An antibody Fv against a Tlde1 domain-containing protein

The surface that the binder covers is a highly charged patch of loops and helix on a Tlde1 domain-containing protein from Humidesulfovibrio mexicanus. All structures and outcomes here are a model's predictions, not laboratory measurements.

Target sequence: METAGQRNYITTCVSADGRHAAASISTKPGAGGDEQPFNTENGRYMAFTVGADGSISGGNEVRGKVTPPQKDKYPPPSPAPKEPHLVYSQKSGELRSPDGNLMDKGHSGYEDYRDKPEFEDEKNRGVIPRGNYKVTEVIEDTSKDERRKRMGQHILRLEPADAETRQRLKEMNRDGFWIHNGESPRASQGCILTKETTRRRIPVGSILRVTL

Starting antibody Fv: VH: QVQLQQSDAELVKPGASVKISCKASGYTFTLYKLHWAKQKPEQGLEWIGYIFVESGGTKYNEKFKGKATLTADKSSSTAYMQLNSLTSEDSAVYFCKRGKPHHWGQGTTLTVSS VL: DIQMTQSPASLSVSVGETVTITCRASENIEDRLAWYQQKQGKSPQLLVYAASKLADGVPSRFSGSGSGTQYSLKINSLQSEDFGSYYCQHSYNSPLTFGGGTRLEIK

This is the structural model for those sequences.
């Protein structure tokens, strides 16, 4: 919310272990005590989680005519995930950061099999199967490769990240998953289609959880 | 190991309904489709449909729409097939089958009064 | 709907012979075909998937072949335990129709 002609003050705090942060926005200069971390009348606040690698996730905004937050209703500190992970929804195509923020809305699967979780076991046409994957490789420049130039730049290779996912892919006889460009209904036989700007935000080593 | 245990044989009167169960064990029930098939001794196998257990979504052979209804209970790892408005043509052995990799239940014999 | 025409409907053969069973699909099914064996009074069991891949534990005397619309199951040197019924099924699209079956009997 913007307040014309009014200064906004941001009060921040970080947990002693450095894994949780919160910020509040107020029209009053903040002098919060340890016992009242985020109590702003008609204000806005956001809560964040700091991962073990220093990554920041979360950021739930509360605005409008909100009752002042109580200490107990402030989101409790959650344990930092051992590894942050992205989430891709088979059905919606939404790709979300570890904090739940939408990064992109993509697609996976071929023509009439696209974005349909029930076809995850269909080799070369179904959506990428549910499981955990790791980004293991980036191909920065595909323009000199006739097979890959239509996939766009900065394409990401996915490999199964745990034994259950690896076993299920073997049972389905499926492999060869990437994150790349594509607009047509035929651009994916199981790879995830995203914008290039989205892919450039995903480092090698990232964990991707594919869900319904 | 993977097991699909079906309910016992049924003897029913024409016009009734029956609900055949298929209890799964040895794998994560929600990660697979569950299919159903009908077999009459002289007519071979017919595919009835499947349920995608995680979402509850179903797909039917058009021949069995209105005849069969597929459901699943995630908490008990059990799939069900209800057959309605039974006639002697519904007398058969009915199998449940997990999607890929394929595993079959032992079959449930349905006899409609004749 | 894709029709699966399986032949022959039955065979009488002796132990040690070689048998070929065929399935013709009314449309190209892109190798999305399984073969099942069913012994009398038992459930079907998977022999071959993806037209030519043997399921785990299936003896090497079984082999699947074919492409497009024509597929075959071959059984070399029949054993006494191979008698029973055989079915193909496509999984290209719904409905997932079966072939009519082949009854393999001892001569």
């Amino acid at each position: 919310m913007e307040t014309a002609g009014q200064r906004n003050y941001i009060t921040t705090c970080v947990s002693a272990d450095g894994r949780h942060a919160a910020a509040s926005i107020s029209t009053k200069p903040g002098a919060g005590g340890d016992e009242q971390p985020f109590n702003t009348e008609n204000g806005r606040y956001m809560a964040f989680t700091v991962g073990a690698d220093g990554s920041i996730s979360g950021g739930n905004e509360v605005r409008g005519k909100v009752t002042p937050p109580q200490k107990d209703k402030y989101p409790p500190p959650s344990p930092a995930p051992k590894e942050p992970h992205l989430v891709y929804s088979q059905k919606s195509g939404e790709l979300r950061s570890p904090d739940g923020n939408l990064m992109d809305k993509g697609h996976s699967g071929y023509e009439d099999y696209r974005d349909k979780p029930e076809f995850e076991d269909e080799k070369n046409r179904g959506v990428i199967p549910r499981g955990n994957y790791k980004v293991t490789e980036v191909i920065e420049d595909t323009s000199k490769d006739e097979r890959r130039k239509r996939m766009g730049q900065h394409i990401l290779r996915l490999e199964p990240a745990d034994a259950e996912t690896r076993q299920r892919l073997k049972e389905m006889n499926r492999d060869g998953f990437w994150i790349h460009n594509g607009e047509s209904p035929r651009a994916s036989q199981g790879c995830i289609l995203t914008k290039e700007t989205t892919r450039r935000r995903i480092p090698v080593g990232s964990i991707l959880r594919v869900t319904l | 190991q993977v097991q699909l245990q079906q309910s016992d044989a049924e003897l029913v009167k024409p016009g009734a309904s029956v609900k055949i169960s298929c209890k799964a064990s040895g794998y994560t029930f929600t990660l697979y489709k569950l299919h159903w098939a009908k077999q009459k001794p002289e007519q071979g196998l017919e595919w009835i449909g499947y349920i995608f257990v995680e979402s509850g979504g179903t797909k039917y052979n058009e021949k069995f729409k209105g005849k069969a209804t597929l459901t699943a209970d995630k908490s008990s790892s059990t799939a069900y097939m209800q057959l309605n408005s039974l006639t002697s043509e519904d007398s058969a052995v009915y199998f449940c089958k997990r999607g890929k990799p394929h595993h079959w239940g032992q079959g449930t014999t349905l006899t409609v009064s004749s | 709907d894709i029709q699966m025409t399986q032949s022959p409907a039955s065979l009488s053969v002796s132990v040690g012979e070689t048998v070929t069973i065929t399935c013709r699909a009314s449309e190209n099914i892109e190798d999305r075909l399984a073969w099942y064996q069913q012994k009398q009074g038992k459930s079907p069991q998977l022999l071959v998937y993806a037209a030519s891949k043997l399921a785990d534990g299936v003896p090497s005397r079984f082999s699947g072949s074919g492409s497009g619309t024509q597929y075959s199951l071959k059984i070399n040197s029949l054993q006494s335990e191979d008698f029973g019924s055989y079915y193909c099924q496509h999984s290209y699209n719904s409905p997932l129709t079966f072939g009519g079956g082949t009854r393999l009997e001892i001569k």

On the target, an acid-rich loop runs from Pro117 to Lys123, with Arg125, Arg130 and Leu212 also in loops. Glu164, Arg168, Lys170 and Glu171 are helical, and Asn173 follows them. Antibody numbering is sequential along each chain. Each candidate is compared with the parent sequence, the best design so far.

1. Heavy-chain Y32N with Y50G is predicted to weaken binding greatly. In the parent, Tyr32 in CDR-H1 hydrogen-bonds to target Glu171, while Tyr50 in CDR-H2 only grazes the acidic loop. Asparagine may be too short to keep that bond, and glycine removes a whole ring, but the candidate has no reliable pose to inspect.

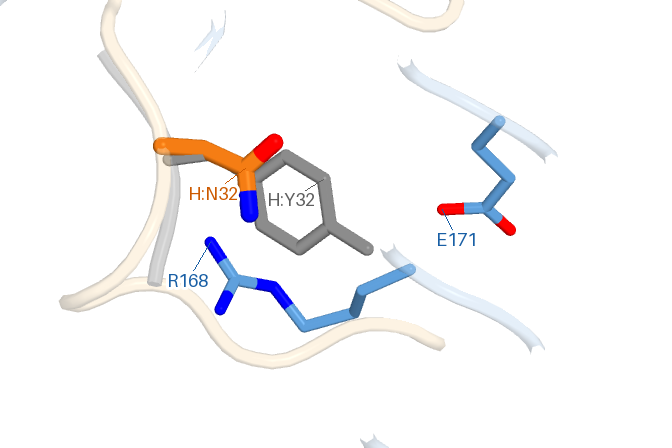
Heavy-chain Y32N, laid onto the parent pose near target Arg168 and Glu171, with the old side chain gray, the new one orange and target residues blue. These views use one predicted model apiece and draw its polar contacts as dashes; some don't hold up in repeat predictions, and the text doesn't count them.

2. The calculation strongly disfavors heavy-chain L31D with K100R. Leu31 rests against target Glu164 and Arg168, and its backbone hydrogen-bonds to Arg130 and Arg168. Lys100 in CDR-H3 merely skims the acidic loop. The model cannot place the candidate with confidence; aspartate plausibly sacrifices nonpolar packing and brings a like charge toward Glu164.

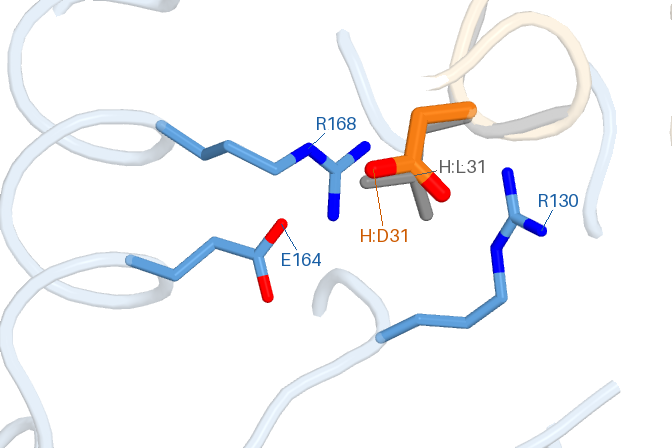
Heavy-chain L31D on the parent pose, with target Arg130, Glu164 and Arg168.

3. With heavy-chain K33V and F52W and light-chain Y92H, predicted affinity falls steeply. Lys33 forms a salt bridge with target Asp121 and a hydrogen bond to the Glu118 backbone, and valine can make neither. Phe52 lies against target Pro117, Glu118 and Leu212, and the Tyr92 backbone bonds to Arg125. No dependable pose emerges to separate the three effects.

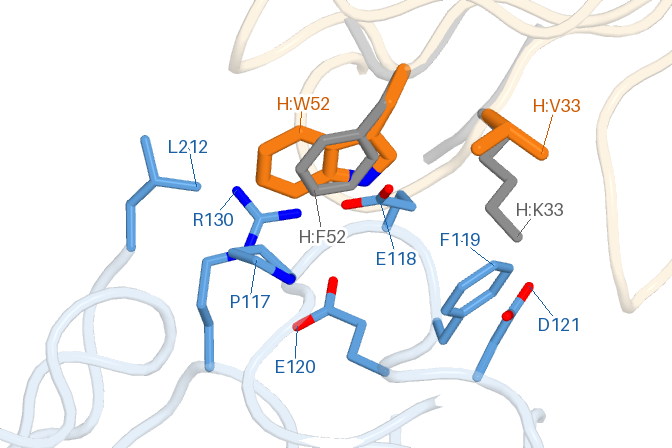
Heavy-chain F52W and K33V on the parent pose, with target Pro117, Glu118, Asp121 and Leu212.

4. Heavy-chain T28L, L31G and Y32F come out far behind in the prediction. Thr28 has only a glancing contact with target Glu164, but glycine removes the Leu31 side chain from the helix, and phenylalanine lacks the hydroxyl with which Tyr32 can bond to Glu171. These losses may add up, though the candidate's pose is uncertain.

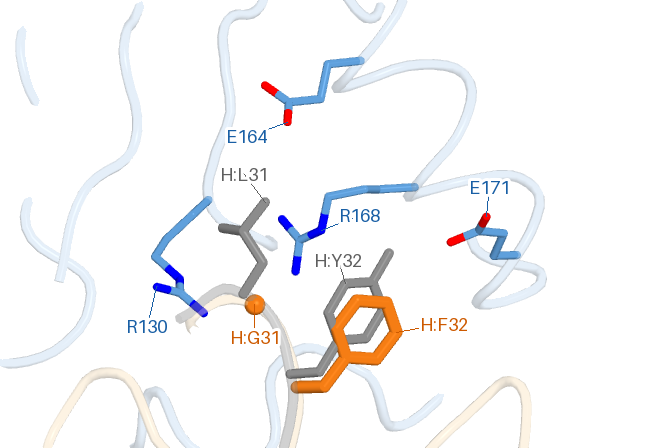
Heavy-chain L31G and Y32F on the parent pose, with target Arg130, Glu164, Arg168 and Glu171.

5. Heavy-chain K33I and E54W with light-chain N93F are predicted to destabilize the complex severely. Asn93 scarcely reaches target Arg125, whereas Lys33 pairs with target Asp121 and Glu54 with target Arg130. Replacing both charges with hydrophobic groups probably explains why no convincing pose is found.

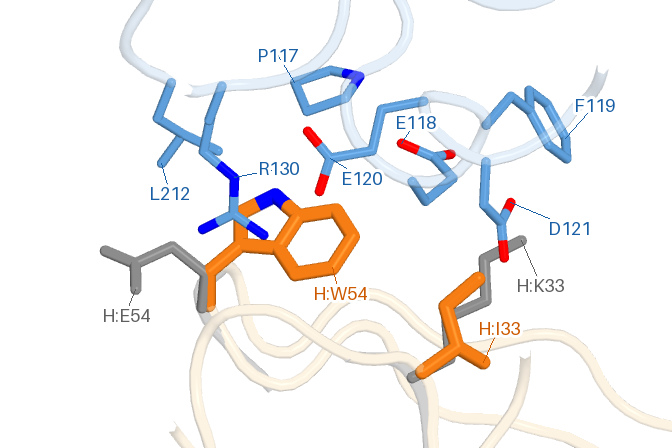
Heavy-chain E54W and K33I on the parent pose, with target Glu118, Asp121, Arg130 and Leu212.

6. Predicted affinity drops sharply for heavy-chain F52N with light-chain S91E. A small amide replaces the ring that covers target Pro117 and Leu212, and an acid replaces a serine at the fringe of target Glu122 and Arg125. The pose is unresolved, but lost packing or repulsion from Glu122 could be responsible.

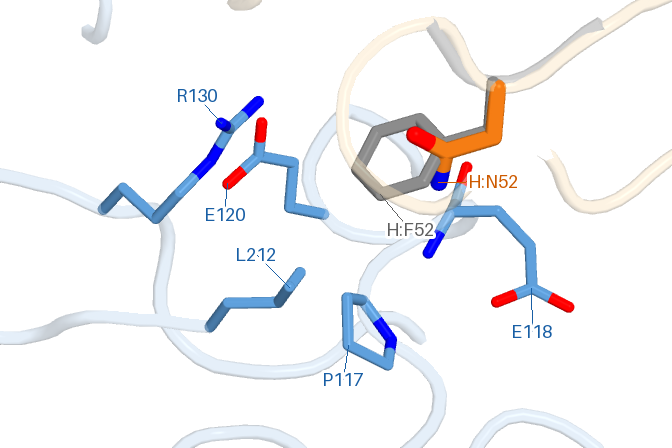
Heavy-chain F52N on the parent pose, with target Pro117, Glu118 and Leu212.

7. Heavy-chain K33R with light-chain R32Y is heavily disfavored by the calculation. Arg32 in CDR-L1 forms a salt bridge with target Glu122 and bonds to the Lys123 backbone, while lying against the like-charged Arg125. Tyrosine gives up that salt bridge. Arginine at heavy-chain 33 keeps the charge but may fit the acidic loop less well than lysine. Without a trustworthy pose, neither can be singled out.

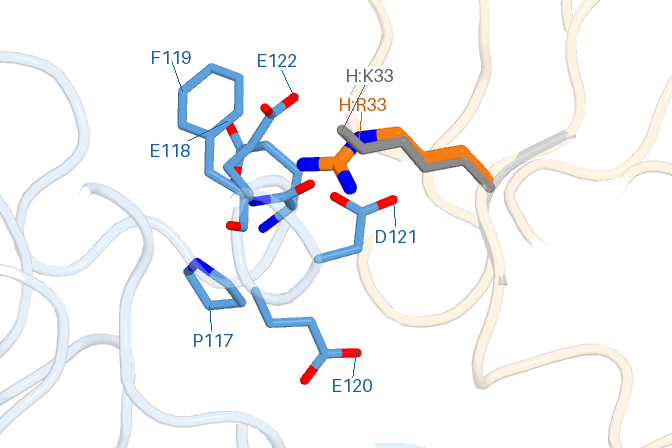
Heavy-chain K33R on the parent pose, with target Glu118, Asp121 and Glu122.

8. Combining heavy-chain E54L and K100R with light-chain Y92V is predicted to weaken binding substantially. Leucine cannot reproduce the salt bridge from Glu54 to target Arg130, a likely cost. Tyr92 bonds to target Arg125 through its backbone and Lys100 makes little contact, so their roles are less clear. The model again settles on no firm pose.

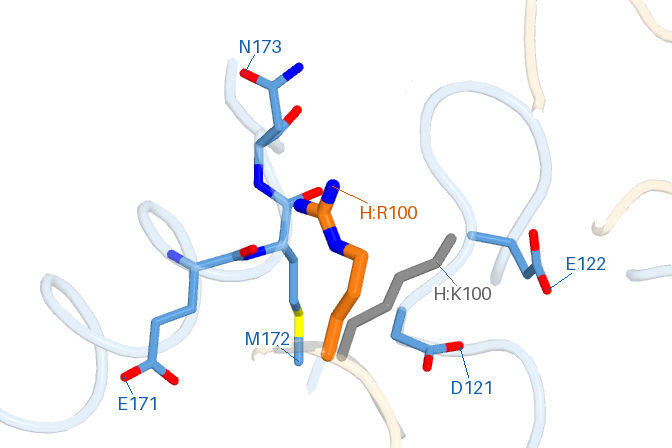
Heavy-chain K100R on the parent pose, with target Asp121, Glu122 and Glu171.

9. Heavy-chain G57Y with light-chain R32E and S91A is predicted to strengthen binding. Tyr57 packs against target Glu118, where glycine made no lasting contact, and heavy-chain Lys33 gains packing on Asp121. Glu32 loses arginine's bonds and sits near the like-charged target Glu122, but ends the close approach of two positive charges at Arg125. Ala91 stays marginal. The added packing and relief at Arg125 may outweigh the losses, and this candidate becomes the parent sequence.

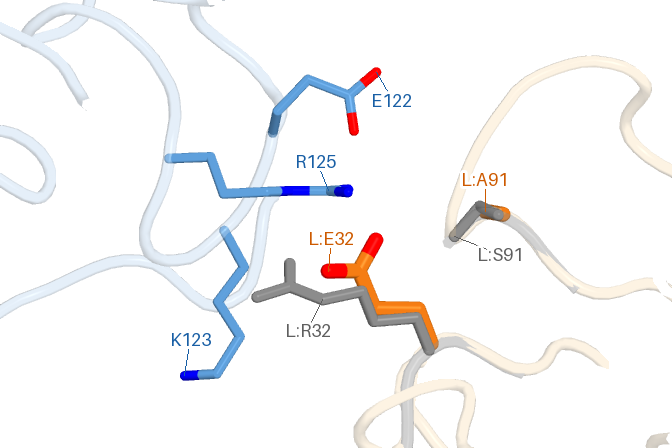
Light-chain R32E and S91A, with the old binder laid onto the new pose beside target Glu122, Lys123 and Arg125.

10. Heavy-chain L31Y with F52Y falls far behind in the prediction. Tyr31 packs on target Arg130 and Arg168 but loses leucine's backbone hydrogen bonds and its contact with Glu164. Tyr52 gains hydrogen bonds to target Glu120 and Arg130 while leaving Leu212, and heavy-chain Glu54 no longer packs on Arg130. The new bonds apparently do not repay the disturbed fit.

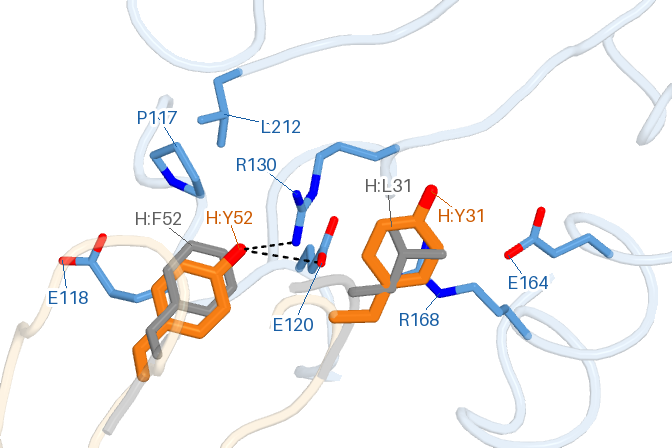
Heavy-chain F52Y and L31Y, with target Pro117, Glu120, Arg130, Arg168 and Leu212.

11. Predicted affinity rises with heavy-chain S55L and H102F. Ser55 in CDR-H2 had no persistent contact, whereas leucine settles against target Pro117 and Leu212, a nonpolar spot on this charged surface. Position 102 makes no steady contact before or after. The leucine is the likelier contributor, and both mutations pass into the parent sequence.

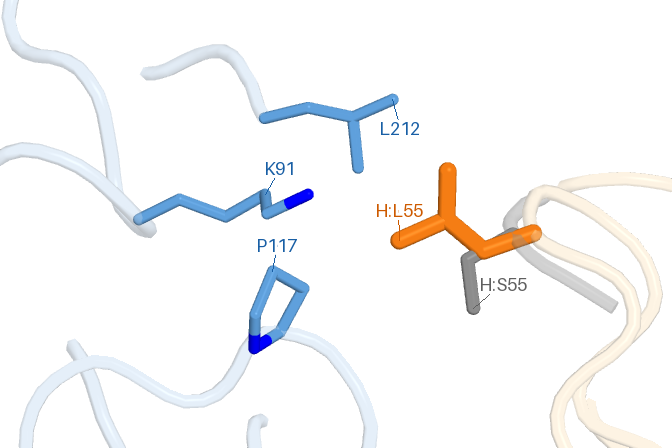
Heavy-chain S55L, with target Lys91, Pro117 and Leu212.

12. Heavy-chain Y50G and E54D with light-chain Y49F are predicted to destabilize the complex markedly. Asp54 keeps the salt bridge to target Arg130 and the contact with Leu212, but stops packing on Arg130. Gly50 loses tyrosine's faint touch on the acidic loop, and framework Phe49 changes little. Heavy-chain Lys33 also loses a salt bridge to target Glu122. These modest changes hardly explain so large a decline; Tyr50 may support neighboring side chains.

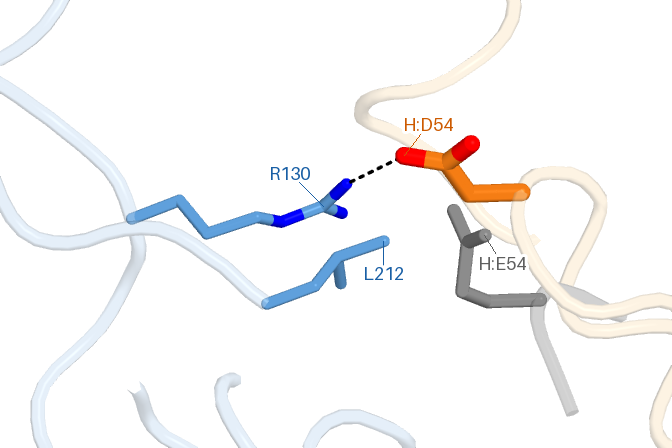
Heavy-chain E54D, with target Arg130 and Leu212.

13. The calculation disfavors heavy-chain T30D and R98H with light-chain N93Q. Asp30 retains the backbone bond to target Arg130, and Gln93 remains peripheral. His98 trades arginine's salt bridge with target Glu171 for packing on Tyr74, which heavy-chain Val2 and Tyr27 also reach. Heavy-chain Tyr32 and Pro101 let go of Glu171 too, suggesting that the new packing is a poor exchange for holding this acid.

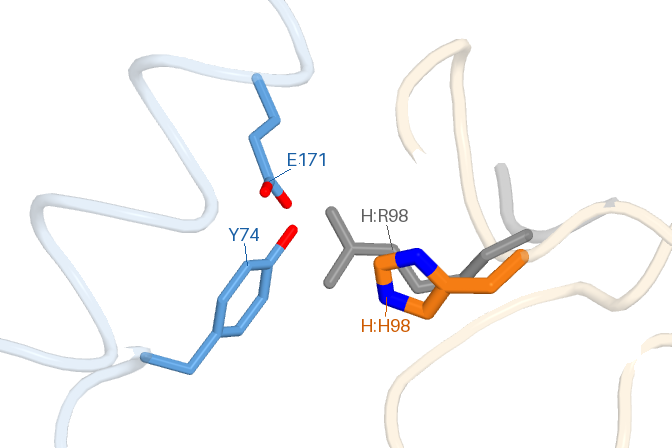
Heavy-chain R98H, with the old binder laid onto the new pose beside target Tyr74 and Glu171.

14. Heavy-chain V53I with light-chain E30G leaves predicted affinity essentially unchanged. Neither residue at position 53 steadily contacts the target, and Gly30 gives up only a slight touch on target Asn124. The pose shifts, giving light-chain Glu32 a salt bridge to target Arg125 but also bringing it near Glu122, effects that may cancel. The parent sequence is kept.

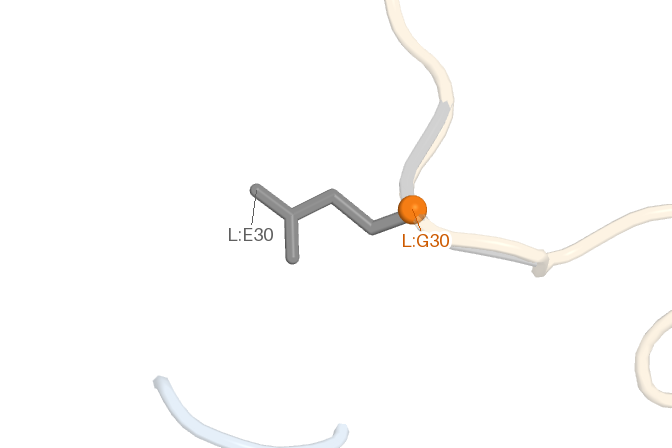
Light-chain E30G, with the old binder laid onto the new pose and no target residue near enough to draw.

15. Heavy-chain Y57V with light-chain E32L is predicted to weaken binding considerably. Valine still meets target Glu118, though with a smaller side chain, while Leu32 only brushes Lys123, against which glutamate packed. The binder shifts, and heavy-chain Leu55 loses target Leu212. The ring, the acid or both may help to hold the parent's orientation.

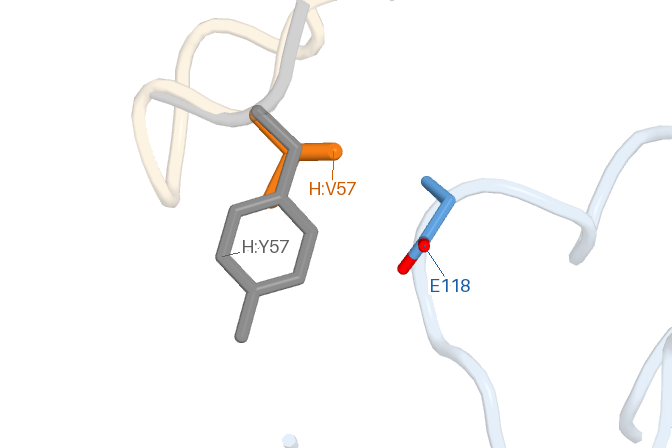
Heavy-chain Y57V, with the old binder laid onto the new pose beside target Glu118.

16. Heavy-chain L34M and P101F with light-chain E30G come out ahead in the prediction. Met34 and Gly30 make no steady contact, and Phe101 touches target Glu171 less than proline did. However, heavy-chain Phe102 now packs on Glu171, and target Lys170 gains packing from light-chain Tyr49 and a salt bridge from light-chain Asp56. Heavy-chain Tyr32 loses its bond to Glu171, and Lys33 its bridge to Glu122. The benefit seems indirect, perhaps a reseating of CDR-H3, and all three mutations are retained.

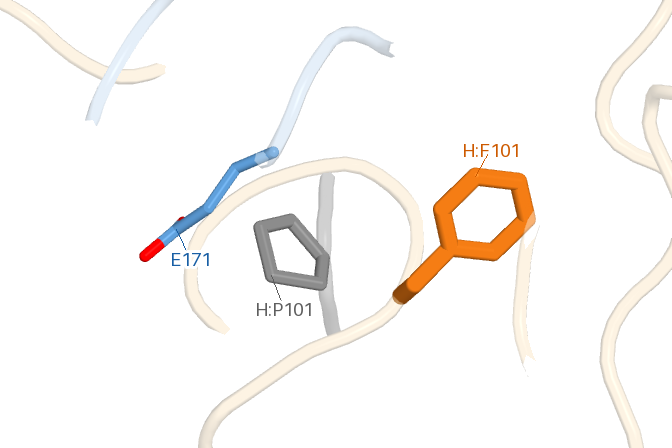
Heavy-chain P101F, with the old binder laid onto the new pose beside target Glu171.

Candidate 16 is the best design overall, with a confidently modelled interface and predicted binding far stronger than at the start. It carries heavy-chain L34M, S55L, G57Y, P101F and H102F and light-chain E30G, R32E and S91A.

Final sequence: VH: QVQLQQSDAELVKPGASVKISCKASGYTFTLYKMHWAKQKPEQGLEWIGYIFVELGYTKYNEKFKGKATLTADKSSSTAYMQLNSLTSEDSAVYFCKRGKFFHWGQGTTLTVSS VL: DIQMTQSPASLSVSVGETVTITCRASENIGDELAWYQQKQGKSPQLLVYAASKLADGVPSRFSGSGSGTQYSLKINSLQSEDFGSYYCQHAYNSPLTFGGGTRLEIK

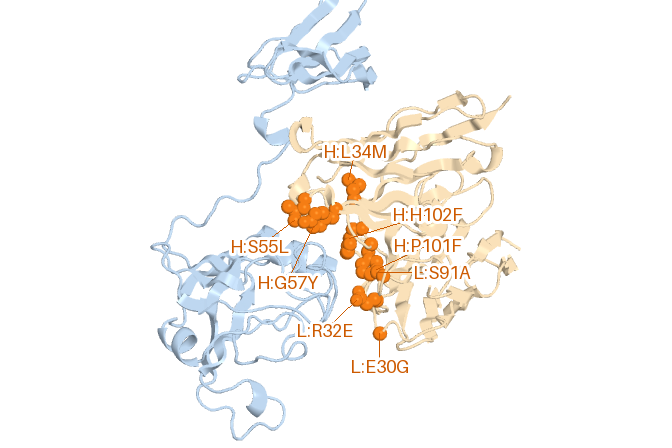
The final complex, with the target pale blue, the binder pale orange and side chains that differ from the start as orange spheres.

The predictions favor a binder that pairs the target's key charges and packs closely around them, although no mutation is tested alone. In the heavy chain, that means lysine at 33 for target Asp121, glutamate at 54 for Arg130 and arginine at 98 for Glu171. Packing comes from heavy-chain Leu31 against target Glu164 and Arg168, Phe52 and Leu55 around Pro117, Tyr57 on Glu118 and Phe102 on Glu171. In the light chain, the favored arrangement has Glu32 beside target Lys123, Tyr92 on Arg125, Tyr49 and Asp56 on Lys170, and Lys53 bonding to Asn173.

The calculations argue against removing the paired heavy-chain charges, shrinking heavy-chain Tyr50, or replacing heavy-chain Leu31 or Phe52, even with larger rings. Conservative swaps such as K33R and E54D also appear only in disfavored candidates. The more promising course is to keep this core and add nonpolar side chains at its unused edges.